User: The target is an Archaeoglobus NTP pyrophosphohydrolase MazG-like domain-containing protein: MDYSQLAEKFIKEMYAKYMKRVNKPGNTPQPWYDFPREQLLSRLFEEIEELRGAVDKGDDENLKDELLDVANFCMYLWGKLTYLG

The starting nanobody, numbered sequentially along its chain, is: QVQLQESGGGLVQPGGSLRLSCAASGLTSDKNLMSWYRQAPGKERELVATTSKSPSNTQYADSVKGRFTISRDNAKNTVSLQMNSLKPEDTAVYYCNLVDSTGTVMDTYWGQGTQVTVSS

Here is the predicted structure of the unmutated complex.
């Protein structure tokens, strides 16, 4: 598995996790538009604390899940800084 | 239904202090950010400070660093903003904000606002 194949699989998992939340009736938030960088940063750091907890417990399934949350907030912040100011 | 109740606004002289408070009720998640925003006349609403249940996850706007302190009582779901060394530029309606989230998608709630006026 090369870098491109791994990246494609990871992005699909990030998207799947995002879509589970966005399907609430009447609620389609776009965090990279809707929240200032400071709130996105606070959420990222909170998810990193959850990831540390999963590592400490040896809970690999939860660790994989928290990695997707961290990655999505990284992407929201990166997108905000790159395209939205 | 999440509800936010703000208090503590008022008129104060430059260099003075005020403390804002906001109580949240009706929460459905134990994962949330509580924040203060402000909006001056003719300007866009801007973030002032934000914190999670962990104080290590606290962020401030550059314009208020060193002067404002956000703090949170997790047992009461109450957030406070201690505003010191107030300037005329801090004059705005201050809004309590809650982001209630379980994962990467976040639901947001707003209070009605409280006026802060810094004037001689």
């Amino acid at each position: 598995m090369d870098y491109s194949q791994l990246a494609e699989k990871f992005i699909k998992e990030m998207y799947a996790k995002y879509m589970k939340r966005v399907n609430k009736p009447g609620n389609t938030p776009q965090p990279w538009y809707d929240f200032p960088r400071e709130q996105l940063l606070s959420r990222l750091f909170e998810e990193i604390e959850e990831l540390r907890g999963a590592v400490d417990k040896g809970d690999d399934e939860n660790l994989k899940d928290e990695l997707l949350d961290v990655a999505n907030f990284c992407m929201y912040l990166w997108g905000k800084l790159t395209y939205l100011g | 239904q999440v509800q936010l109740q703000e208090s503590g606004g008022g008129l104060v002289q430059p260099g003075g202090s005020l403390r804002l408070s906001c109580a949240a009720s009706g929460l459905t998640s134990d994962k949330n950010l509580m924040s203060w925003y402000r909006q001056a006349p003719g300007k866009e609403r801007e973030l002032v400070a934000t914190t999670s249940k962990s104080p290590s996850n606290t962020q401030y706007a550059d314009s208020v660093k060193g002067r404002f302190t956000i703090s949170r009582d997790n047992a009461k779901n109450t957030v406070s903003l201690q505003m010191n060394s107030l300037k005329p530029e801090d004059t705005a309606v201050y809004y309590c904000n809650l982001v209630d989230s379980t994962g990467t998608v976040m639901d947001t709630y707003w209070g009605q606002g409280t006026q802060v006026t810094v004037s001689s």

All structures and binding changes here are computed predictions, not measurements.

My colleague expects the binder mutations K31->E/S35->T/S56->D to weaken binding. Is that true?

Advisor: Yes, predicted binding is weaker, and the candidate has no reliable placement. Originally, binder S35 hydrogen-bonds to target Q39, while K31 in CDR1 grazes target E46, E47 and E50. A glutamate there may be repelled, though its effect is not isolated.

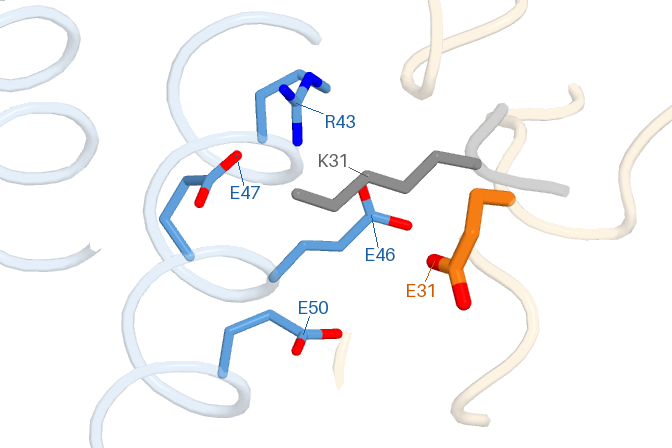
K31->E near target E46, E47 and E50, with the old side chain gray, the new one orange and target residues blue. Throughout, dashed lines are the polar contacts of just the one model drawn; the text counts only contacts that most of the models share.

User: Is S56->R/N57->K an improvement over the incumbent, the best design so far?

Advisor: No, it is a predicted step backward. In CDR2, S56 has no lasting contact and N57 rests against target F45. Positive charges might seem suited to the target's nearby glutamates, but the modelled pose becomes uncertain, leaving the cause unclear.

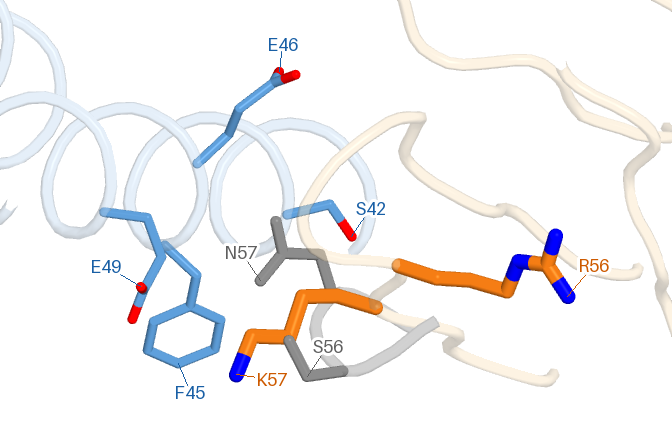
S56->R/N57->K near target F45, E46 and E49.

User: Does T50->D/G103->R/D107->E lose or gain affinity?

Advisor: It loses a great deal of predicted affinity, with no dependable pose. Binder T50 lies against target E38 and Q39, G103's backbone hydrogen-bonds to target R43, and D107 forms a salt bridge with target K24. Aspartate beside E38 and arginine beside R43 could both bring repulsion.

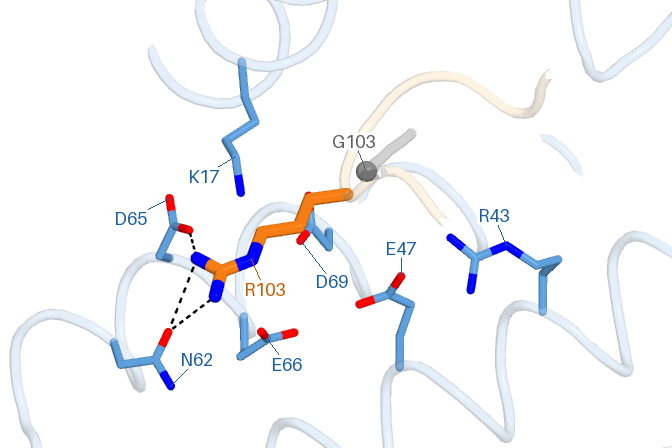
G103->R near target R43, E47 and D69.

User: Is my colleague right that N57->E/G103->Q/M106->E binds more poorly?

Advisor: Yes, far more poorly in the prediction, which settles on no clear arrangement. Besides altering N57 and G103, it replaces CDR3's M106, which nestles against target F35, R43 and F73. That largely aromatic patch probably disfavors a negative charge.

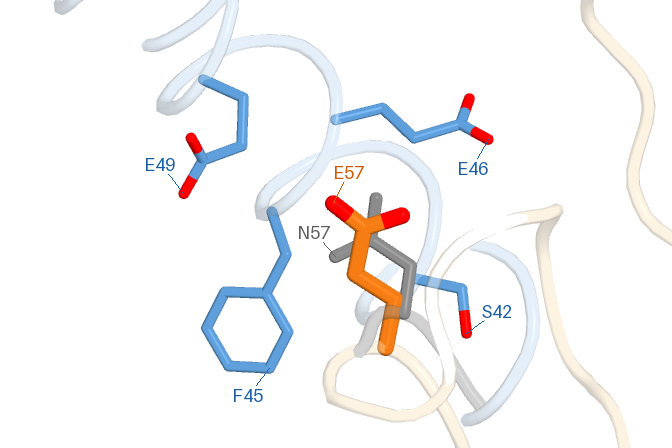
N57->E near target S42, F45 and E46.

User: Does L33->F/S52->D/N97->K improve on the incumbent?

Advisor: No, it is predicted to be much worse and cannot be placed with confidence. Binder L33 fits against target Q39, S42 and R43, N97 hydrogen-bonds to Q39, and S52 skims target E46. Larger residues may crowd Q39, and aspartate may repel E46.

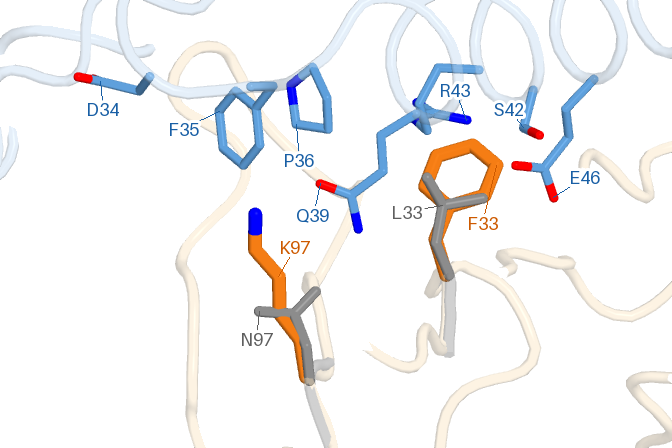
L33->F/N97->K laid onto the earlier design's pose, near target Q39, S42 and R43.

User: Is affinity lost or gained with S56->G/D107->H?

Advisor: Neither, as predicted binding is comparable, so the incumbent stays. Binder position 56 makes no stable contact either way. H107 gives up the salt bridge to target K24, while M106 picks up target L40, suggesting the bridge is dispensable.

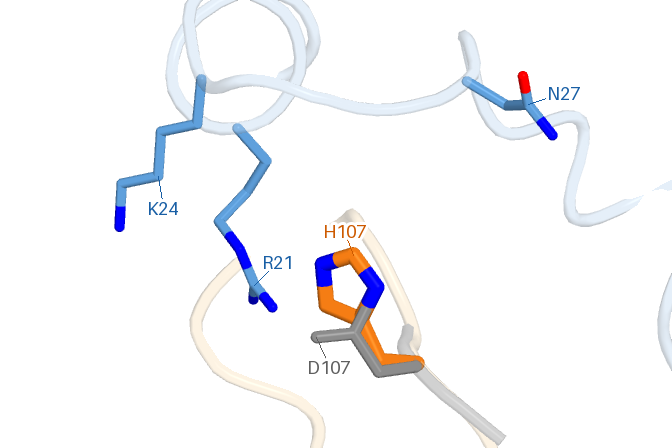
D107->H near target R21, K24 and N27.

User: My colleague thinks T102->Y/T104->A binds less well. Does it?

Advisor: No, it is predicted to bind more strongly and becomes the incumbent. In CDR3, Y102 trades threonine's hydrogen bonds to target R21 for packing against it. A104 leaves target D69, keeps N72 and reaches Y76, with a backbone hydrogen bond to that tyrosine. Binder S101 also gains a hydrogen bond to target R43. The smaller alanine may let the loop settle closer, but neither mutation is tested alone.

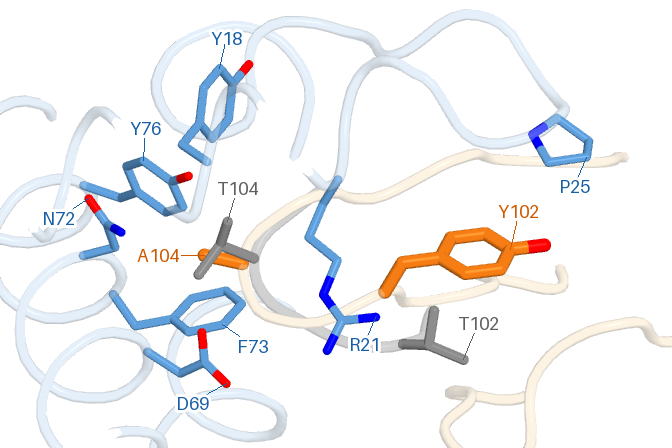
T102->Y/T104->A near target R21, N72 and Y76.

User: Is N57->G/D107->T a step up from that design?

Advisor: No, it is a predicted step down. G57 keeps a backbone hydrogen bond to target S42 but loses target F45. D107 now only brushes target T28 and P29, and T107 finds no steady partner. Binder V105 also loses target Y18 and V22, suggesting a looser CDR3.

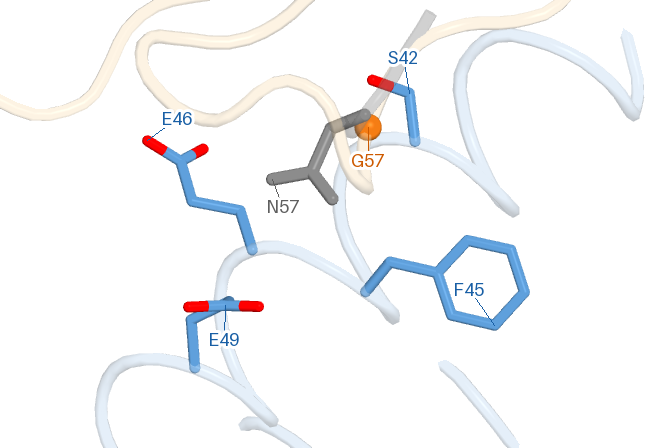
N57->G near target S42 and F45.

User: Does N57->G/D107->T/T108->S gain or lose affinity?

Advisor: It gains substantially in predicted affinity and is the new incumbent. Position 108 gives up target F35 and hydrogen-bonds through its backbone to target Q30. T107 now rests on target T28 and hydrogen-bonds to its backbone, while G57 still holds target S42. Binder Y102 also reaches target K24, and K31 settles against target R43 and E46.

Only T108->S separates this from the previous candidate, so it makes the difference in this background. The smaller serine plausibly lets CDR3 lie along the target's loop.

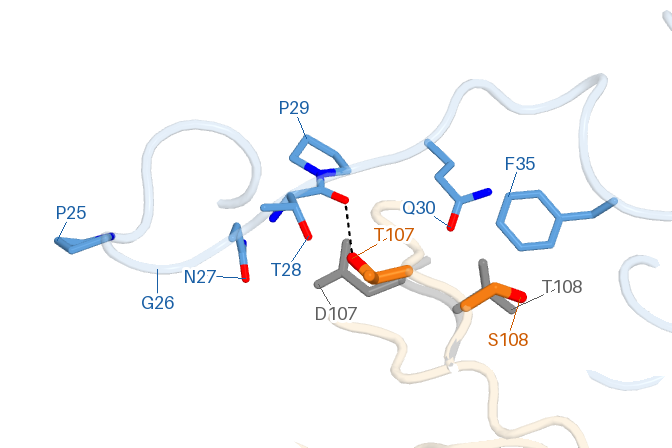
D107->T/T108->S near target T28, Q30 and F35.

User: Is K31->M/S101->N/Y102->G a poorer binder, as my colleague believes?

Advisor: Yes, far poorer by prediction. M31 only grazes the target glutamates that lysine lies against, N101 loses serine's hydrogen bond to target R43, and G102 surrenders target K24 and most contact with R21. Binder A104 also slips off target F73 and Y76.

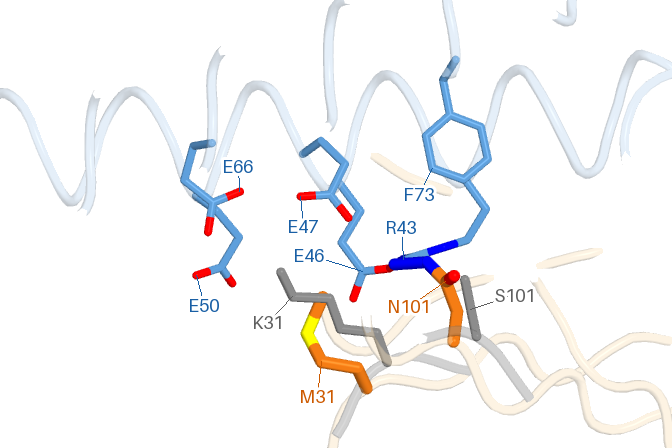
K31->M/S101->N near target R43, E46 and E50.

User: Would G57->Y/S101->D/M106->F be an improvement?

Advisor: No, it is a large predicted setback with no trustworthy pose. In the incumbent, M106 fits among target F35, F73 and Y76, and its backbone bonds to that of target Q30. A rigid ring may fit worse than flexible methionine, though the binder's hydrogen bonds from G57 to S42 and S101 to R43 are also at stake.

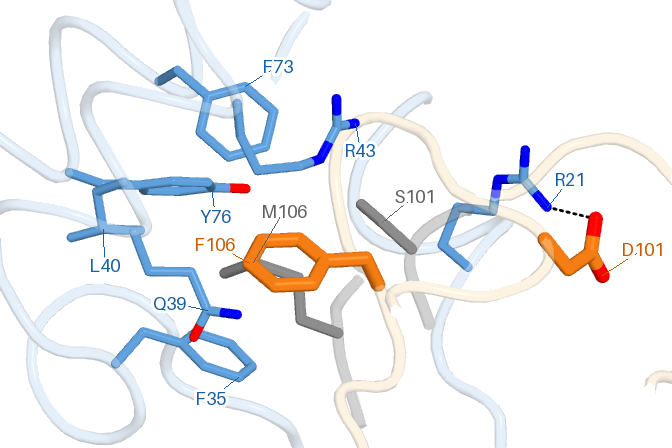
S101->D/M106->F near target F35, R43, F73 and Y76.

User: Which way does affinity move with L33->E/G103->L/T107->Q?

Advisor: Sharply down in the prediction, and the placement is unresolved. The mutations put a charge where binder L33 meets target Q39, add bulk where G103 bonds to target R43, and lengthen T107 beside target T28. Any could disturb a close fit.

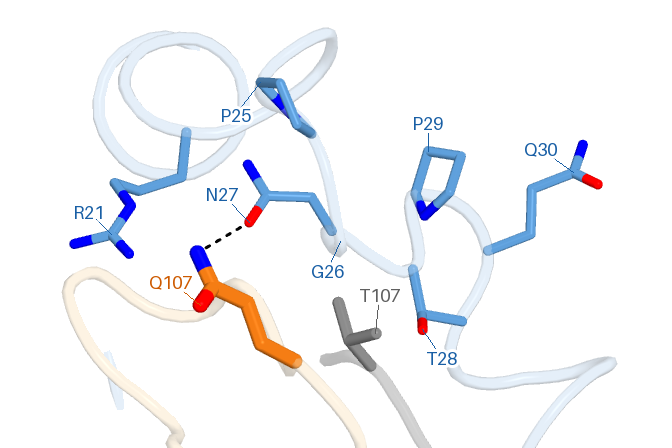
T107->Q near target N27, T28 and P29.

User: My colleague suspects L33->F/S52->N/S108->Q weakens binding. Do you agree?

Advisor: Yes, predicted binding is much weaker, with no convincing pose. All three side chains grow: binder 33 against target Q39 and R43, 52 near target S42 and E46, and 108 beside target Q30. Crowding is plausible, and would fit serine's advantage over threonine at 108.

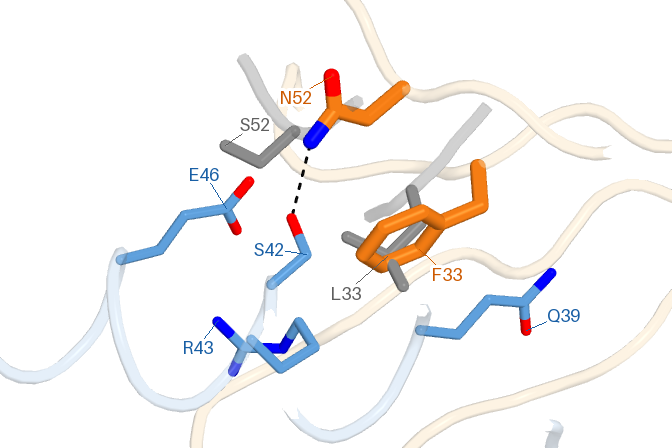
L33->F/S52->N near target Q39, S42, R43 and E46.

User: Is Y102->G/A104->I better than the incumbent?

Advisor: No, it is predicted to be far worse. I104 keeps alanine's contacts and adds target K17, Y18 and D69, but G102 loses target K24 and nearly leaves R21. Binder S101 loses its hydrogen bond to target R43 too. Extra contacts at one position need not improve the whole interface.

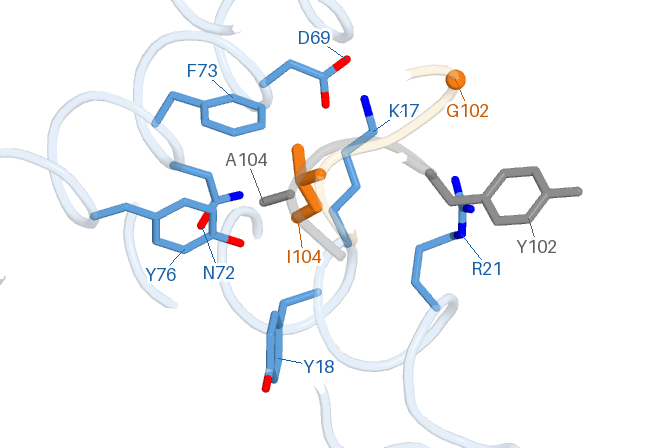
Y102->G/A104->I near target Y18, R21, F73 and Y76.

User: Does S56->Y/Y102->W/G103->P raise or lower affinity?

Advisor: It lowers predicted affinity greatly. Y56 swaps serine's hydrogen bond to target E49 for packing against F45 and E49. W102 and P103 make no lasting contact, abandoning target R21, K24 and R43. Proline restricts the backbone and may reshape CDR3, so tryptophan cannot be judged separately.

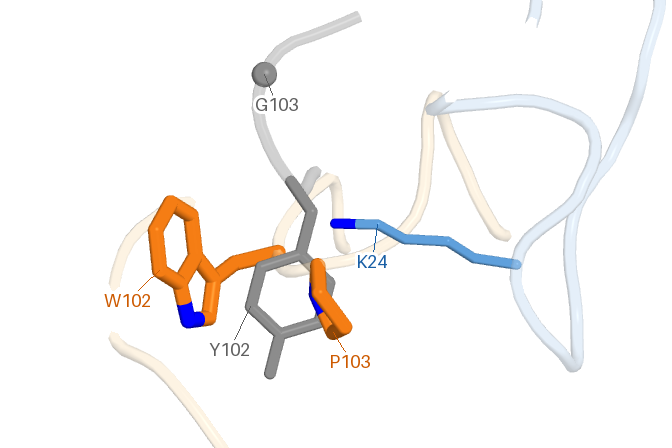
Y102->W/G103->P near target K24, with the old binder laid onto the new pose.

User: Does S101->V/T107->A bind more weakly, as my colleague says?

Advisor: Yes, the predicted drop is large. Both mutations remove hydroxyls. V101 still touches target R43 but loses the hydrogen bond, and A107 meets target N27 instead of bonding to T28. Binder G103 also loses its bond to R43, and new CDR2 hydrogen bonds to target E46 apparently fail to compensate.

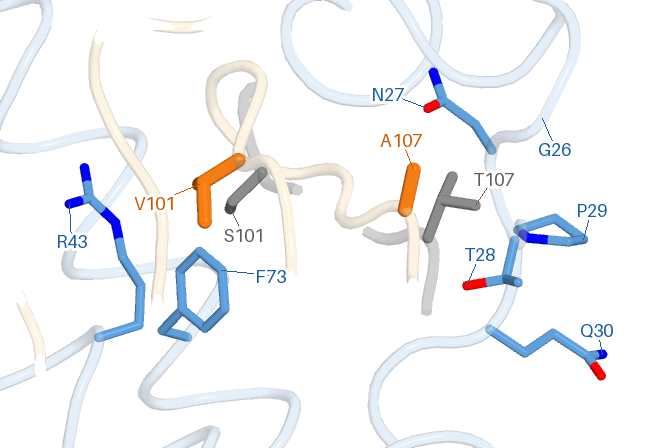
S101->V/T107->A near target N27, T28 and R43.

User: Is T51->E/S52->P an advance?

Advisor: No, it is predicted to be on par, so the incumbent stays. Binder 51 only skims target S42 either way. P52 sits more firmly against target E46 than serine does, while binder K31 loses R43 and E46. This edge of CDR2 seems to tolerate some change.

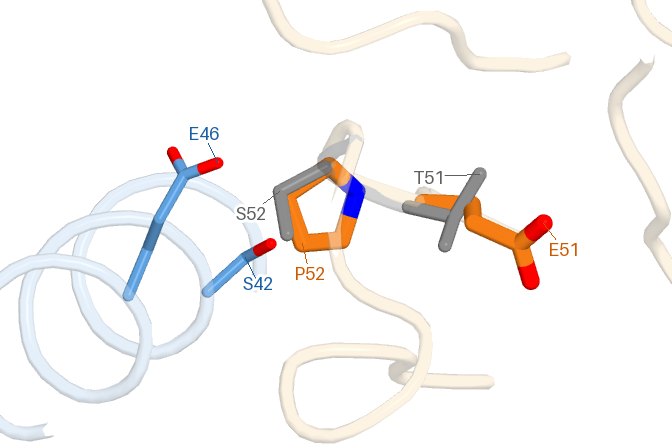
T51->E/S52->P near target S42 and E46.

User: Does Y102->L/A104->T/V105->G lose or gain?

Advisor: It loses predicted affinity. L102 keeps target R21 but drops K24, and T104 keeps target N72 but drops F73 and Y76. G105 forfeits valine's packing against target Y18, R21, V22 and P29, probably leaving that largely hydrophobic patch underfilled.

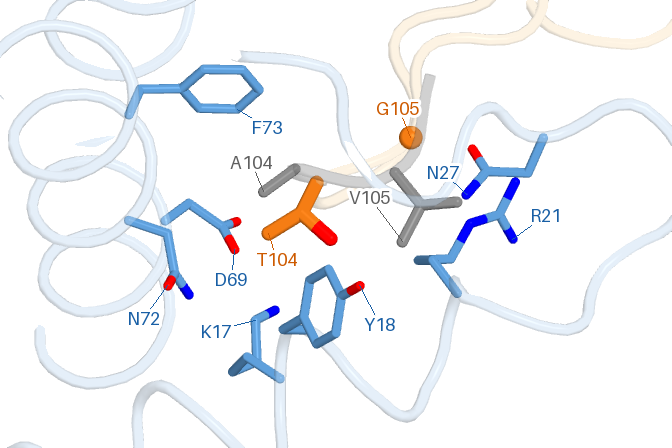
A104->T/V105->G near target Y18, R21, N72 and F73.

User: My colleague expects poorer binding from S56->K/V99->I/A104->G. Is that so?

Advisor: Yes, much poorer in the prediction. K56 turns a hydrogen bond with target E49 into a salt bridge but approaches the like charge of target R52. I99 keeps target F35 and adds Q39. G104 retains its backbone bond to target Y76 but loses the packing against N72, F73 and Y76, suggesting alanine's methyl group matters.

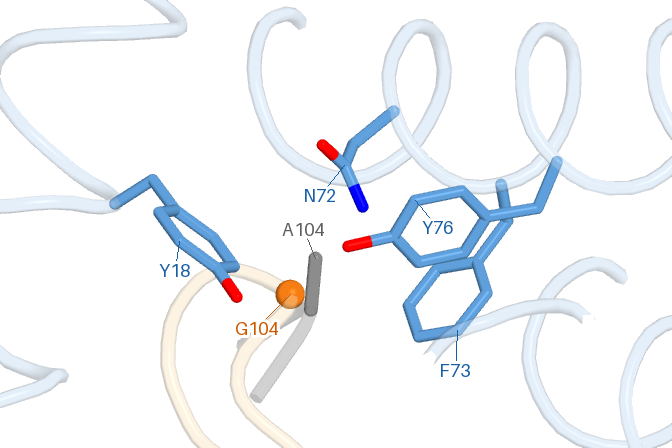
A104->G near target N72, F73 and Y76.

User: Which design is best overall, and what does this target want?

Advisor: The best carries N57->G/T102->Y/T104->A/D107->T/T108->S. It is predicted to bind far better than the start, with a moderately confident interface: QVQLQESGGGLVQPGGSLRLSCAASGLTSDKNLMSWYRQAPGKERELVATTSKSPSGTQYADSVKGRFTISRDNAKNTVSLQMNSLKPEDTAVYYCNLVDSYGAVMTSYWGQGTQVTVSS

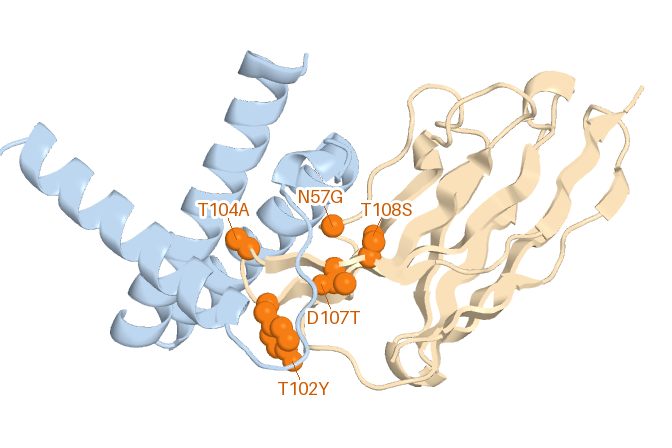
The whole final complex, with the target pale blue, the binder pale orange and side chains that differ from the start as orange spheres.

The predictions favor a closely fitted CDR3. It has tyrosine at 102 against target R21 and K24, alanine at 104 against target F73 and Y76, valine at 105 against target Y18 and V22, and methionine at 106 among target F35, F73 and Y76. Serine at 101 and glycine at 103 hold target R43, while small, polar T107 and S108 follow the target loop at T28 and Q30.

Elsewhere, they favor keeping binder S35, Y37 and N97 as hydrogen-bond partners for target Q39, with leucine at 33 alongside and lysine at 31 near the target's glutamates.

They disfavor candidates that add bulk at binder 33, 103 or 108, put a charge or ring at 106, strip the side chains at 102, 104 or 105, or remove the hydroxyls at 101 and 107. Because the mutations come in groups, most of these preferences remain inferences.